# Substitutions in a minibinder against a Dissulfurispira thermophila protein

The target is a Phage-Barnase-EndoU-ColicinE5/D-RelE like nuclease 2 domain-containing protein from Dissulfurispira thermophila, possibly just one domain of it.

Target sequence: MDKPVVFRDVINDPVVISEELFKDRSKGGFKVLKADREIYLLMLADTIKDPAEIWLTWVQGKDKVRLCKRYIAVYKDIKGKVGGYAVFDLIDDVWQGTTAFKPANMKYLDSMREGTLLYVRK

Starting minibinder: MSKYSKLIKYIQSSGFGSFANSDDEELDKLFKEFGIPKKDQKLFKKLIKAMKKNGNIFDPEIRSLVKELMKRGAITFIFLLYLLLFYN

Every structure and binding outcome here is a computational prediction, not a measurement.

## 1. L85V

This variant ranks about level with the starting design, which remains the incumbent. Leu85, in binder helix 5, only grazes target Lys49, and the shorter valine makes no lasting contact. There seems to be little to lose here.

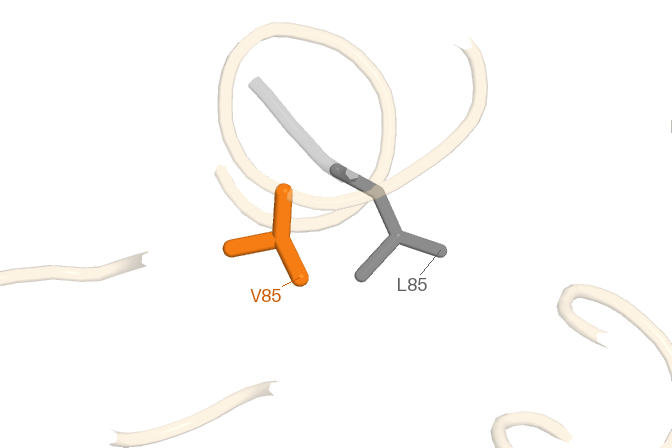
L85V, with the old side chain gray and the new one orange; target residues, blue in these close-ups, are too distant to appear here. Dashes in these pictures mark polar contacts in a single prediction; some don't hold up in repeat predictions, and the text doesn't count them.

## 2. Q12W+L80Y

Computed binding drops sharply, and the pair is discarded. In binder helix 1, Trp12 rests on target Val5 as glutamine did. In helix 5, Leu80 lay against target Val5 and Ile17, whereas Tyr80 meets Leu42. Binder Val66 and Met70 also lose target Glu38. The larger rings may fit poorly, but neither can be blamed alone.

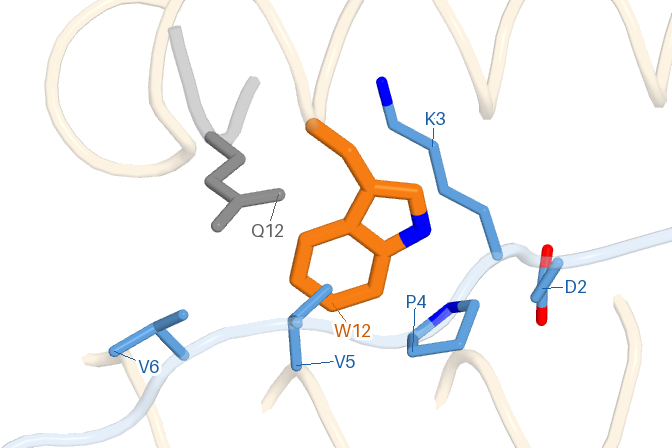
Q12W beside target Asp2, Lys3, Pro4, Val5 and Val6.

## 3. K71R+I75Y

The ranking barely moves, so the incumbent stays. Neither lysine nor arginine at position 71, in binder helix 4, holds a contact. In helix 5, tyrosine keeps Ile75's contacts with target Phe22 and Leu33 but trades Val32 and Leu41 for Phe30, apparently an even exchange.

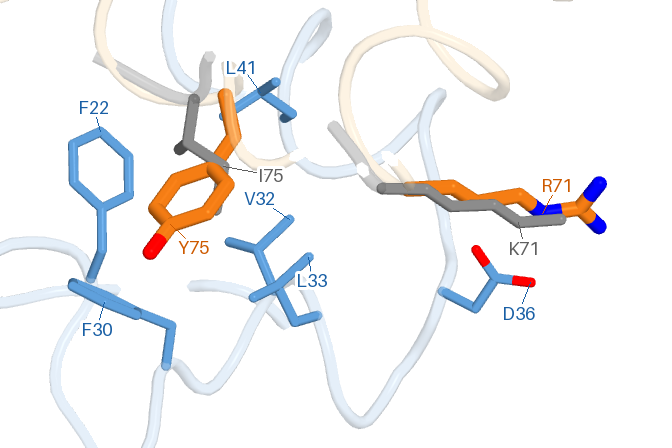
I75Y and K71R with target Phe22, Phe30, Val32, Leu33, Asp36 and Leu41.

## 4. I75E

Computed binding is essentially unchanged, and the substitution is not kept. Glutamate retains only target Leu41 from isoleucine's hydrophobic patch. A charge would normally suit such a surface poorly, but new packing by binder Tyr82 on target Leu42 and binder Leu83 on target Ala45 may compensate.

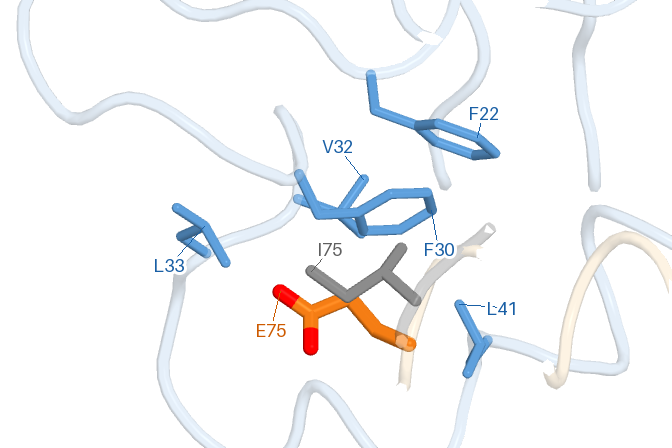
I75E with target Phe22, Phe30, Val32, Leu33 and Leu41.

## 5. R63N+V66W

This variant is predicted to bind more weakly and is dropped. In binder helix 4, Arg63 formed a salt bridge with target Glu38 and lay against Ile39; the shorter, neutral asparagine just brushes Glu38. Trp66 keeps valine's contact with target Glu38 but loses Leu42. The binder shifts, and its Met70 leaves target Glu38 and Leu41. Tryptophan's bulk could be responsible, though the pair cannot be separated.

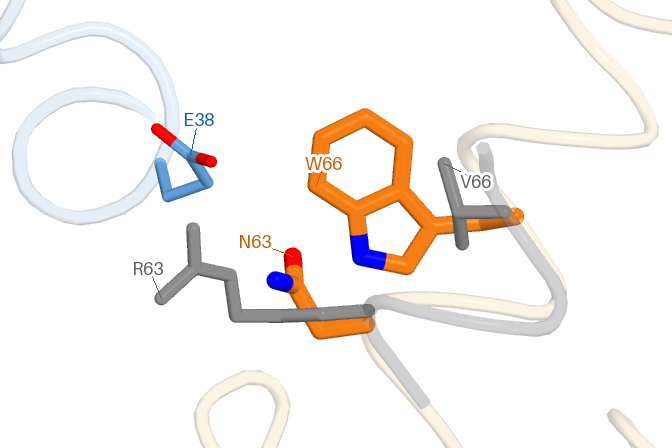
V66W and R63N near target Glu38, with the old binder laid onto the new pose.

## 6. K9E+L85Y

The pair performs about like the incumbent in silico and is set aside. Lys9, in binder helix 1, touched target Asp2, while the like-charged glutamate has no steady partner. Tyr85 loses leucine's faint contact with target Lys49. Both contacts appear dispensable.

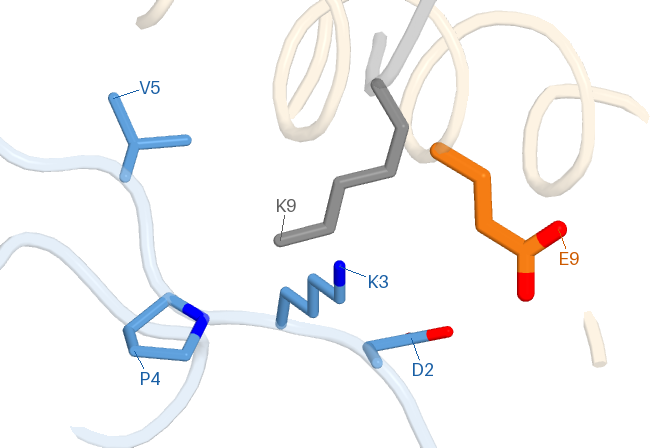
K9E with target Asp2, Lys3, Pro4 and Val5.

## 7. S2L+M70Q

This variant underperforms in silico, leaving the incumbent in place. Leu2, in binder helix 1, skims target Asp2 where serine had no partner. Met70, in helix 4, nestled among target Val32, Arg37, Glu38 and Leu41, but polar glutamine only brushes the last two. Losing methionine's flexible, nonpolar packing is the likelier cause, although it is not tested alone.

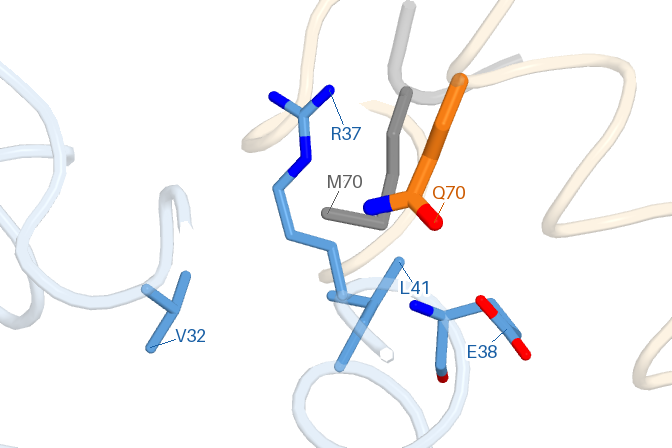
M70Q with target Val32, Arg37, Glu38 and Leu41.

## 8. L80W+Y82N

Computed binding goes down, and both substitutions are rejected. Tyr82, in binder helix 5, lay on target Ala45 and Asp46 and hydrogen-bonded to Asp46. In a shifted pose, Asn82 sits by target Val5, while Trp80 meets Leu41 and Leu42 in place of leucine's Val5 and Ile17. The two positions roughly swap sides of the site, suggesting that the helix no longer seats as before.

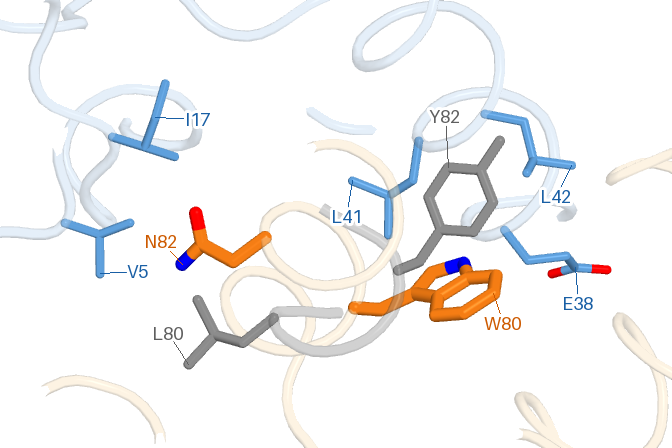
Y82N and L80W with target Val5, Ile17, Glu38, Leu41 and Leu42, the old binder laid onto the new pose.

## 9. I57P+Y82F

The variant ranks lower and is not carried forward. Ile57, in a binder loop, spread across target Ile39, Leu42, Met43, Asp46 and Tyr75; compact proline hardly reaches Leu42. Phe82 lacks the hydroxyl that can hydrogen-bond to target Asp46 and settles on Leu41 and Leu42 as the pose shifts. Either loss could explain the decline.

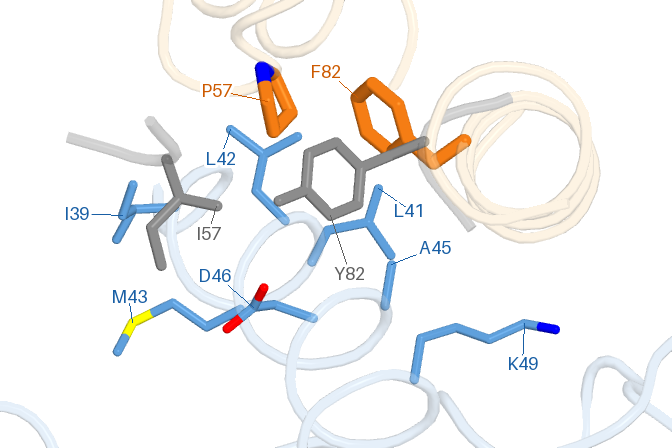
Y82F and I57P with target Ile39, Leu41, Leu42, Met43, Ala45, Asp46 and Lys49.

## 10. F79S

The ranking is about the same, so the incumbent holds. Phe79, in binder helix 5, occupied a hydrophobic pocket of target Ile17, Leu21, Phe22, Leu41, Leu44, Ala45 and Ile48. Serine instead hydrogen-bonds to target Asp2, while binder Phe77 picks up target Tyr40 and Leu41. These contacts do not readily explain why losing so much packing costs so little.

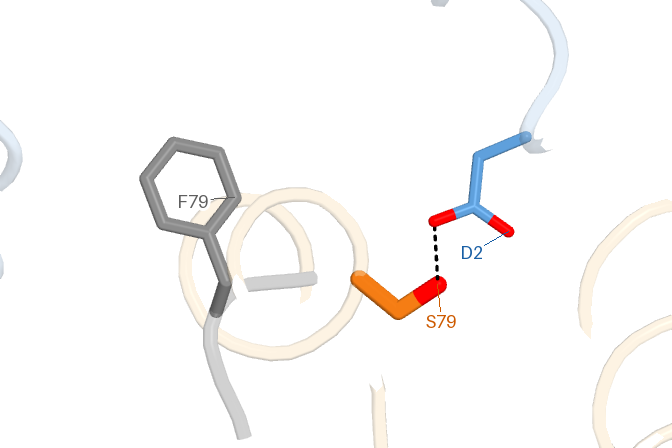
F79S and target Asp2, with the old binder laid onto the new pose.

## 11. Q12S+R63A

Computed binding holds steady, and the pair is not adopted. Binder Ser12 only grazes target Val5, where glutamine packed. Binder Ala63 gives up the salt bridge to target Glu38, keeping faint contact with Glu38, Ile39 and Leu42. The bridge thus looks optional, which points suspicion toward Trp66 in variant 5.

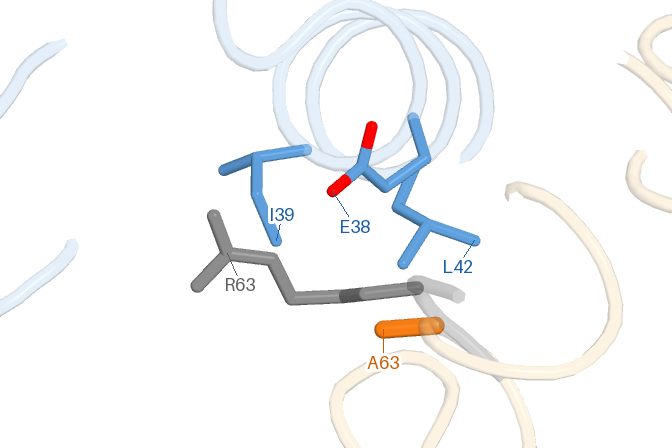
R63A with target Glu38, Ile39 and Leu42.

## 12. K67R+T76L

This variant is predicted to bind more tightly and becomes the incumbent. In binder helix 4, Lys67 simply lay against target Glu38; arginine, with its longer reach and broad charged tip, adds a salt bridge. In helix 5, Thr76 scarcely reached target Glu19 and Phe22, whereas the larger, nonpolar leucine packs against both and Ser18. Either substitution, or both, may supply the gain.

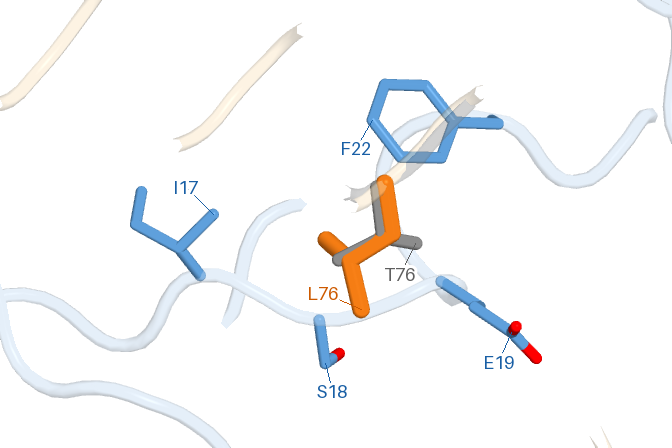
T76L with target Ile17, Ser18, Glu19 and Phe22.

## 13. I8V

The variant ranks level with the new incumbent and is left behind. Shortening Ile8, in binder helix 1, removes a glancing contact with target Val5 that probably contributed little. Elsewhere, binder Leu85 gains a backbone hydrogen bond to target Lys49, and binder Leu76 loses target Ser18.

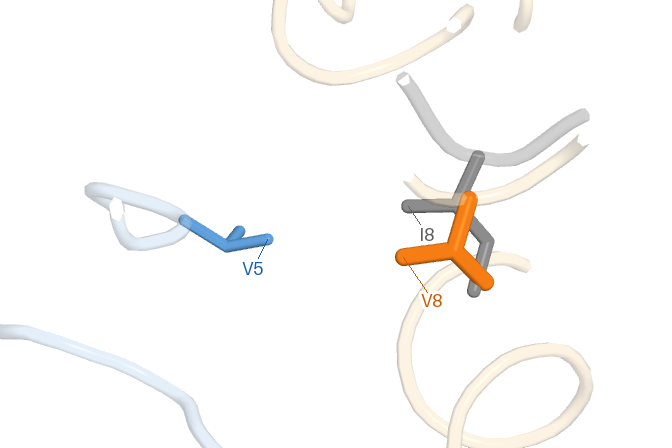
I8V beside target Val5.

## 14. K6R+I75V

No real change in computed binding follows, and the incumbent stays. Position 6, in binder helix 1, has no steady partner as lysine or arginine. Binder Val75 touches target Phe22, Leu33 and Leu41 just as isoleucine does in the incumbent. Having also accepted tyrosine and glutamate, position 75 appears permissive.

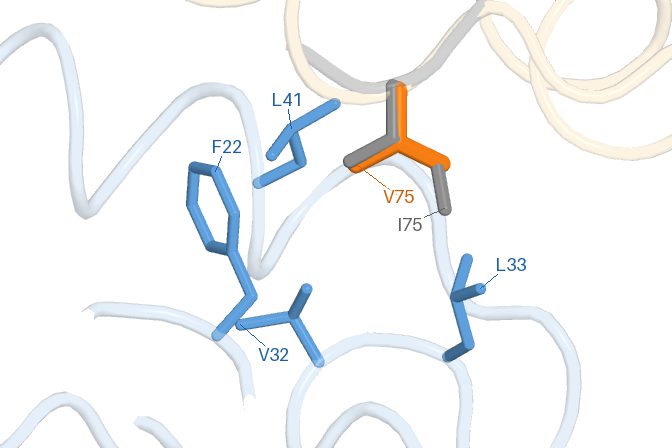
I75V with target Phe22, Val32, Leu33 and Leu41.

## 15. R63Q

This substitution ranks neither better nor worse and is not retained. Binder Gln63 exchanges the salt bridge with target Glu38 for a hydrogen bond to the backbone of Ile39, against which it still packs. As with alanine, the positive charge seems unnecessary here.

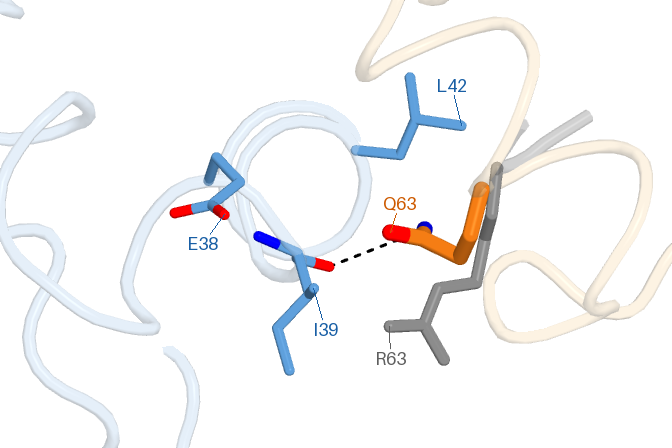
R63Q with target Glu38, Ile39 and Leu42.

## 16. V66A

The variant matches the incumbent in silico without replacing it. Binder Ala66 still reaches target Glu38 and Leu42, as valine did, although binder Met70 loses target Arg37. The helices probably lie close here, which would accommodate alanine or valine more easily than tryptophan.

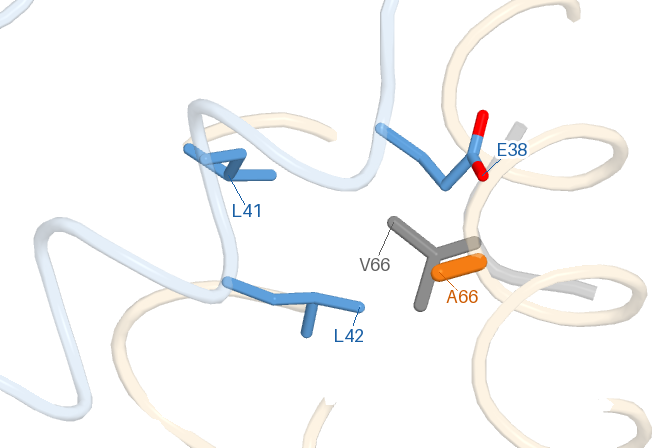
V66A with target Glu38, Leu41 and Leu42.

## 17. L84F

Computed binding goes up, making this variant the incumbent. Leu84, in binder helix 5, touched only target Phe7; phenylalanine covers Val5 too. Binder Phe16 also gains target Val5, and binder Tyr82 gains target Leu42, though binder Ile62 loses it. The gain belongs to this single substitution, plausibly because a broad ring covers the hydrophobic patch more fully.

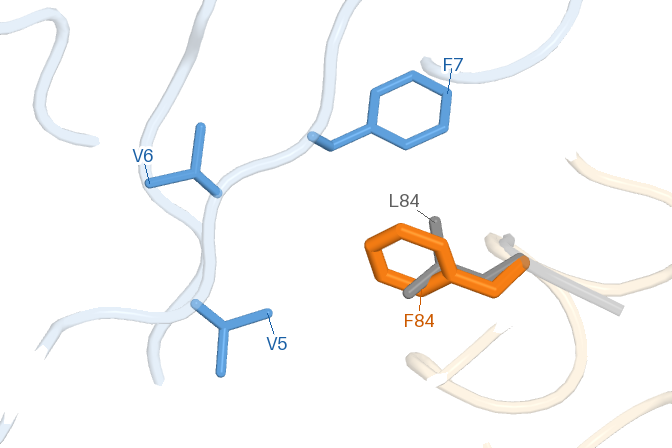
L84F with target Val5, Val6 and Phe7.

## 18. R67K+L83W

This variant ranks far worse and is discarded. Returning binder position 67 to lysine removes its salt bridge with target Glu38. In helix 5, Trp83 keeps leucine's contacts with target Phe7, Ile48 and Lys49 but swaps Ile17 for Ala45. Binder Tyr87 gains a hydrogen bond to target Asp46, while binder Gln12 loses its bonds to the backbone of target Lys3 and Pro4. Crowding by tryptophan may compound the lost bridge, but their shares are unknown.

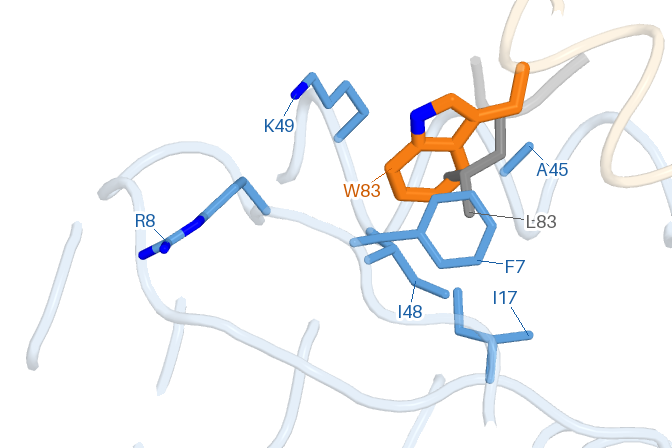
L83W with target Phe7, Arg8, Ile17, Ala45, Ile48 and Lys49.

## 19. M1S+L80E

The pair outperforms the incumbent in silico and takes its place. At the binder's N-terminus, Ser1 skims target Glu19, where methionine had no partner. Binder Glu80 gives up leucine's packing on target Val5 and Ile17 and only grazes Phe7. The pose shifts: binder Ile8 now packs on target Val5, binder Lys9 hydrogen-bonds to the backbone of target Lys3, and binder Gln12 switches to the backbone of target Val6. Neither new side chain makes much contact, so the benefit may come from this repositioning.

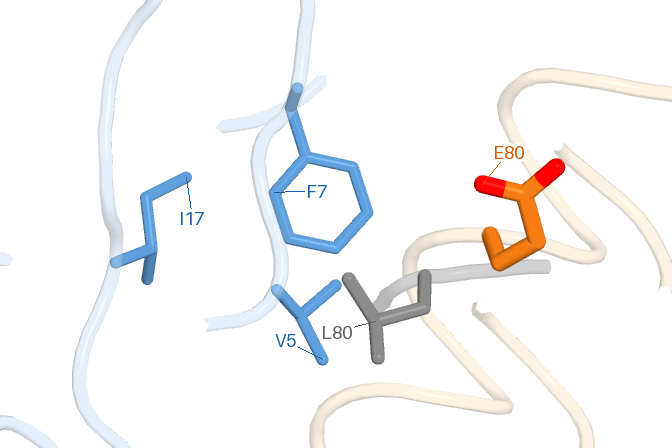
L80E with target Val5, Phe7 and Ile17.

## The resulting design

The best design is variant 19, carrying M1S+K67R+T76L+L80E+L84F. It ranks far higher than the start, and its interface is predicted with confidence.

Final sequence: SSKYSKLIKYIQSSGFGSFANSDDEELDKLFKEFGIPKKDQKLFKKLIKAMKKNGNIFDPEIRSLVRELMKRGAILFIFELYLFLFYN

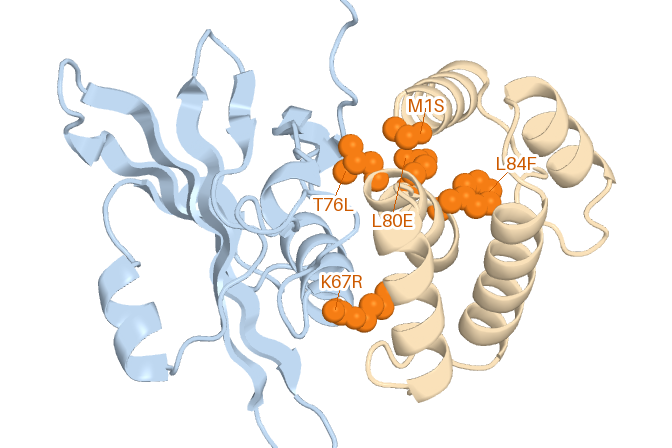
The final complex, with the target pale blue, the binder pale orange and side chains that differ from the start as orange spheres.

## What the predictions favor

The predictions favor nonpolar coverage of target Phe7, Ile17, Phe22, Leu41, Leu42 and Ala45. In the final pose, this comes largely from binder Met70, Leu76, Phe79, Tyr82 and Leu83, with loop residue Ile57 on target Leu42 and Met43. Phenylalanine at binder position 84 gives the only isolated improvement, although it is no longer among the main contacts after the last shift.

Around that core, the favored polar partners are binder Arg67 for target Glu38 and binder Tyr82 for target Asp46, which binder Tyr87 also hydrogen-bonds in the final design. Binder position 66 appears to suit a small side chain, and position 80 accepts glutamate. Binder positions 63, 75 and 85 are tolerant, and even the well-buried Phe79 can become serine with little predicted cost.

The choices to avoid are large aromatics at binder positions 12, 66, 80 and 83, glutamine at 70, proline at 57, and loss of Tyr82. Each appears only in a pair that ranks lower, so these remain inferences about the individual positions.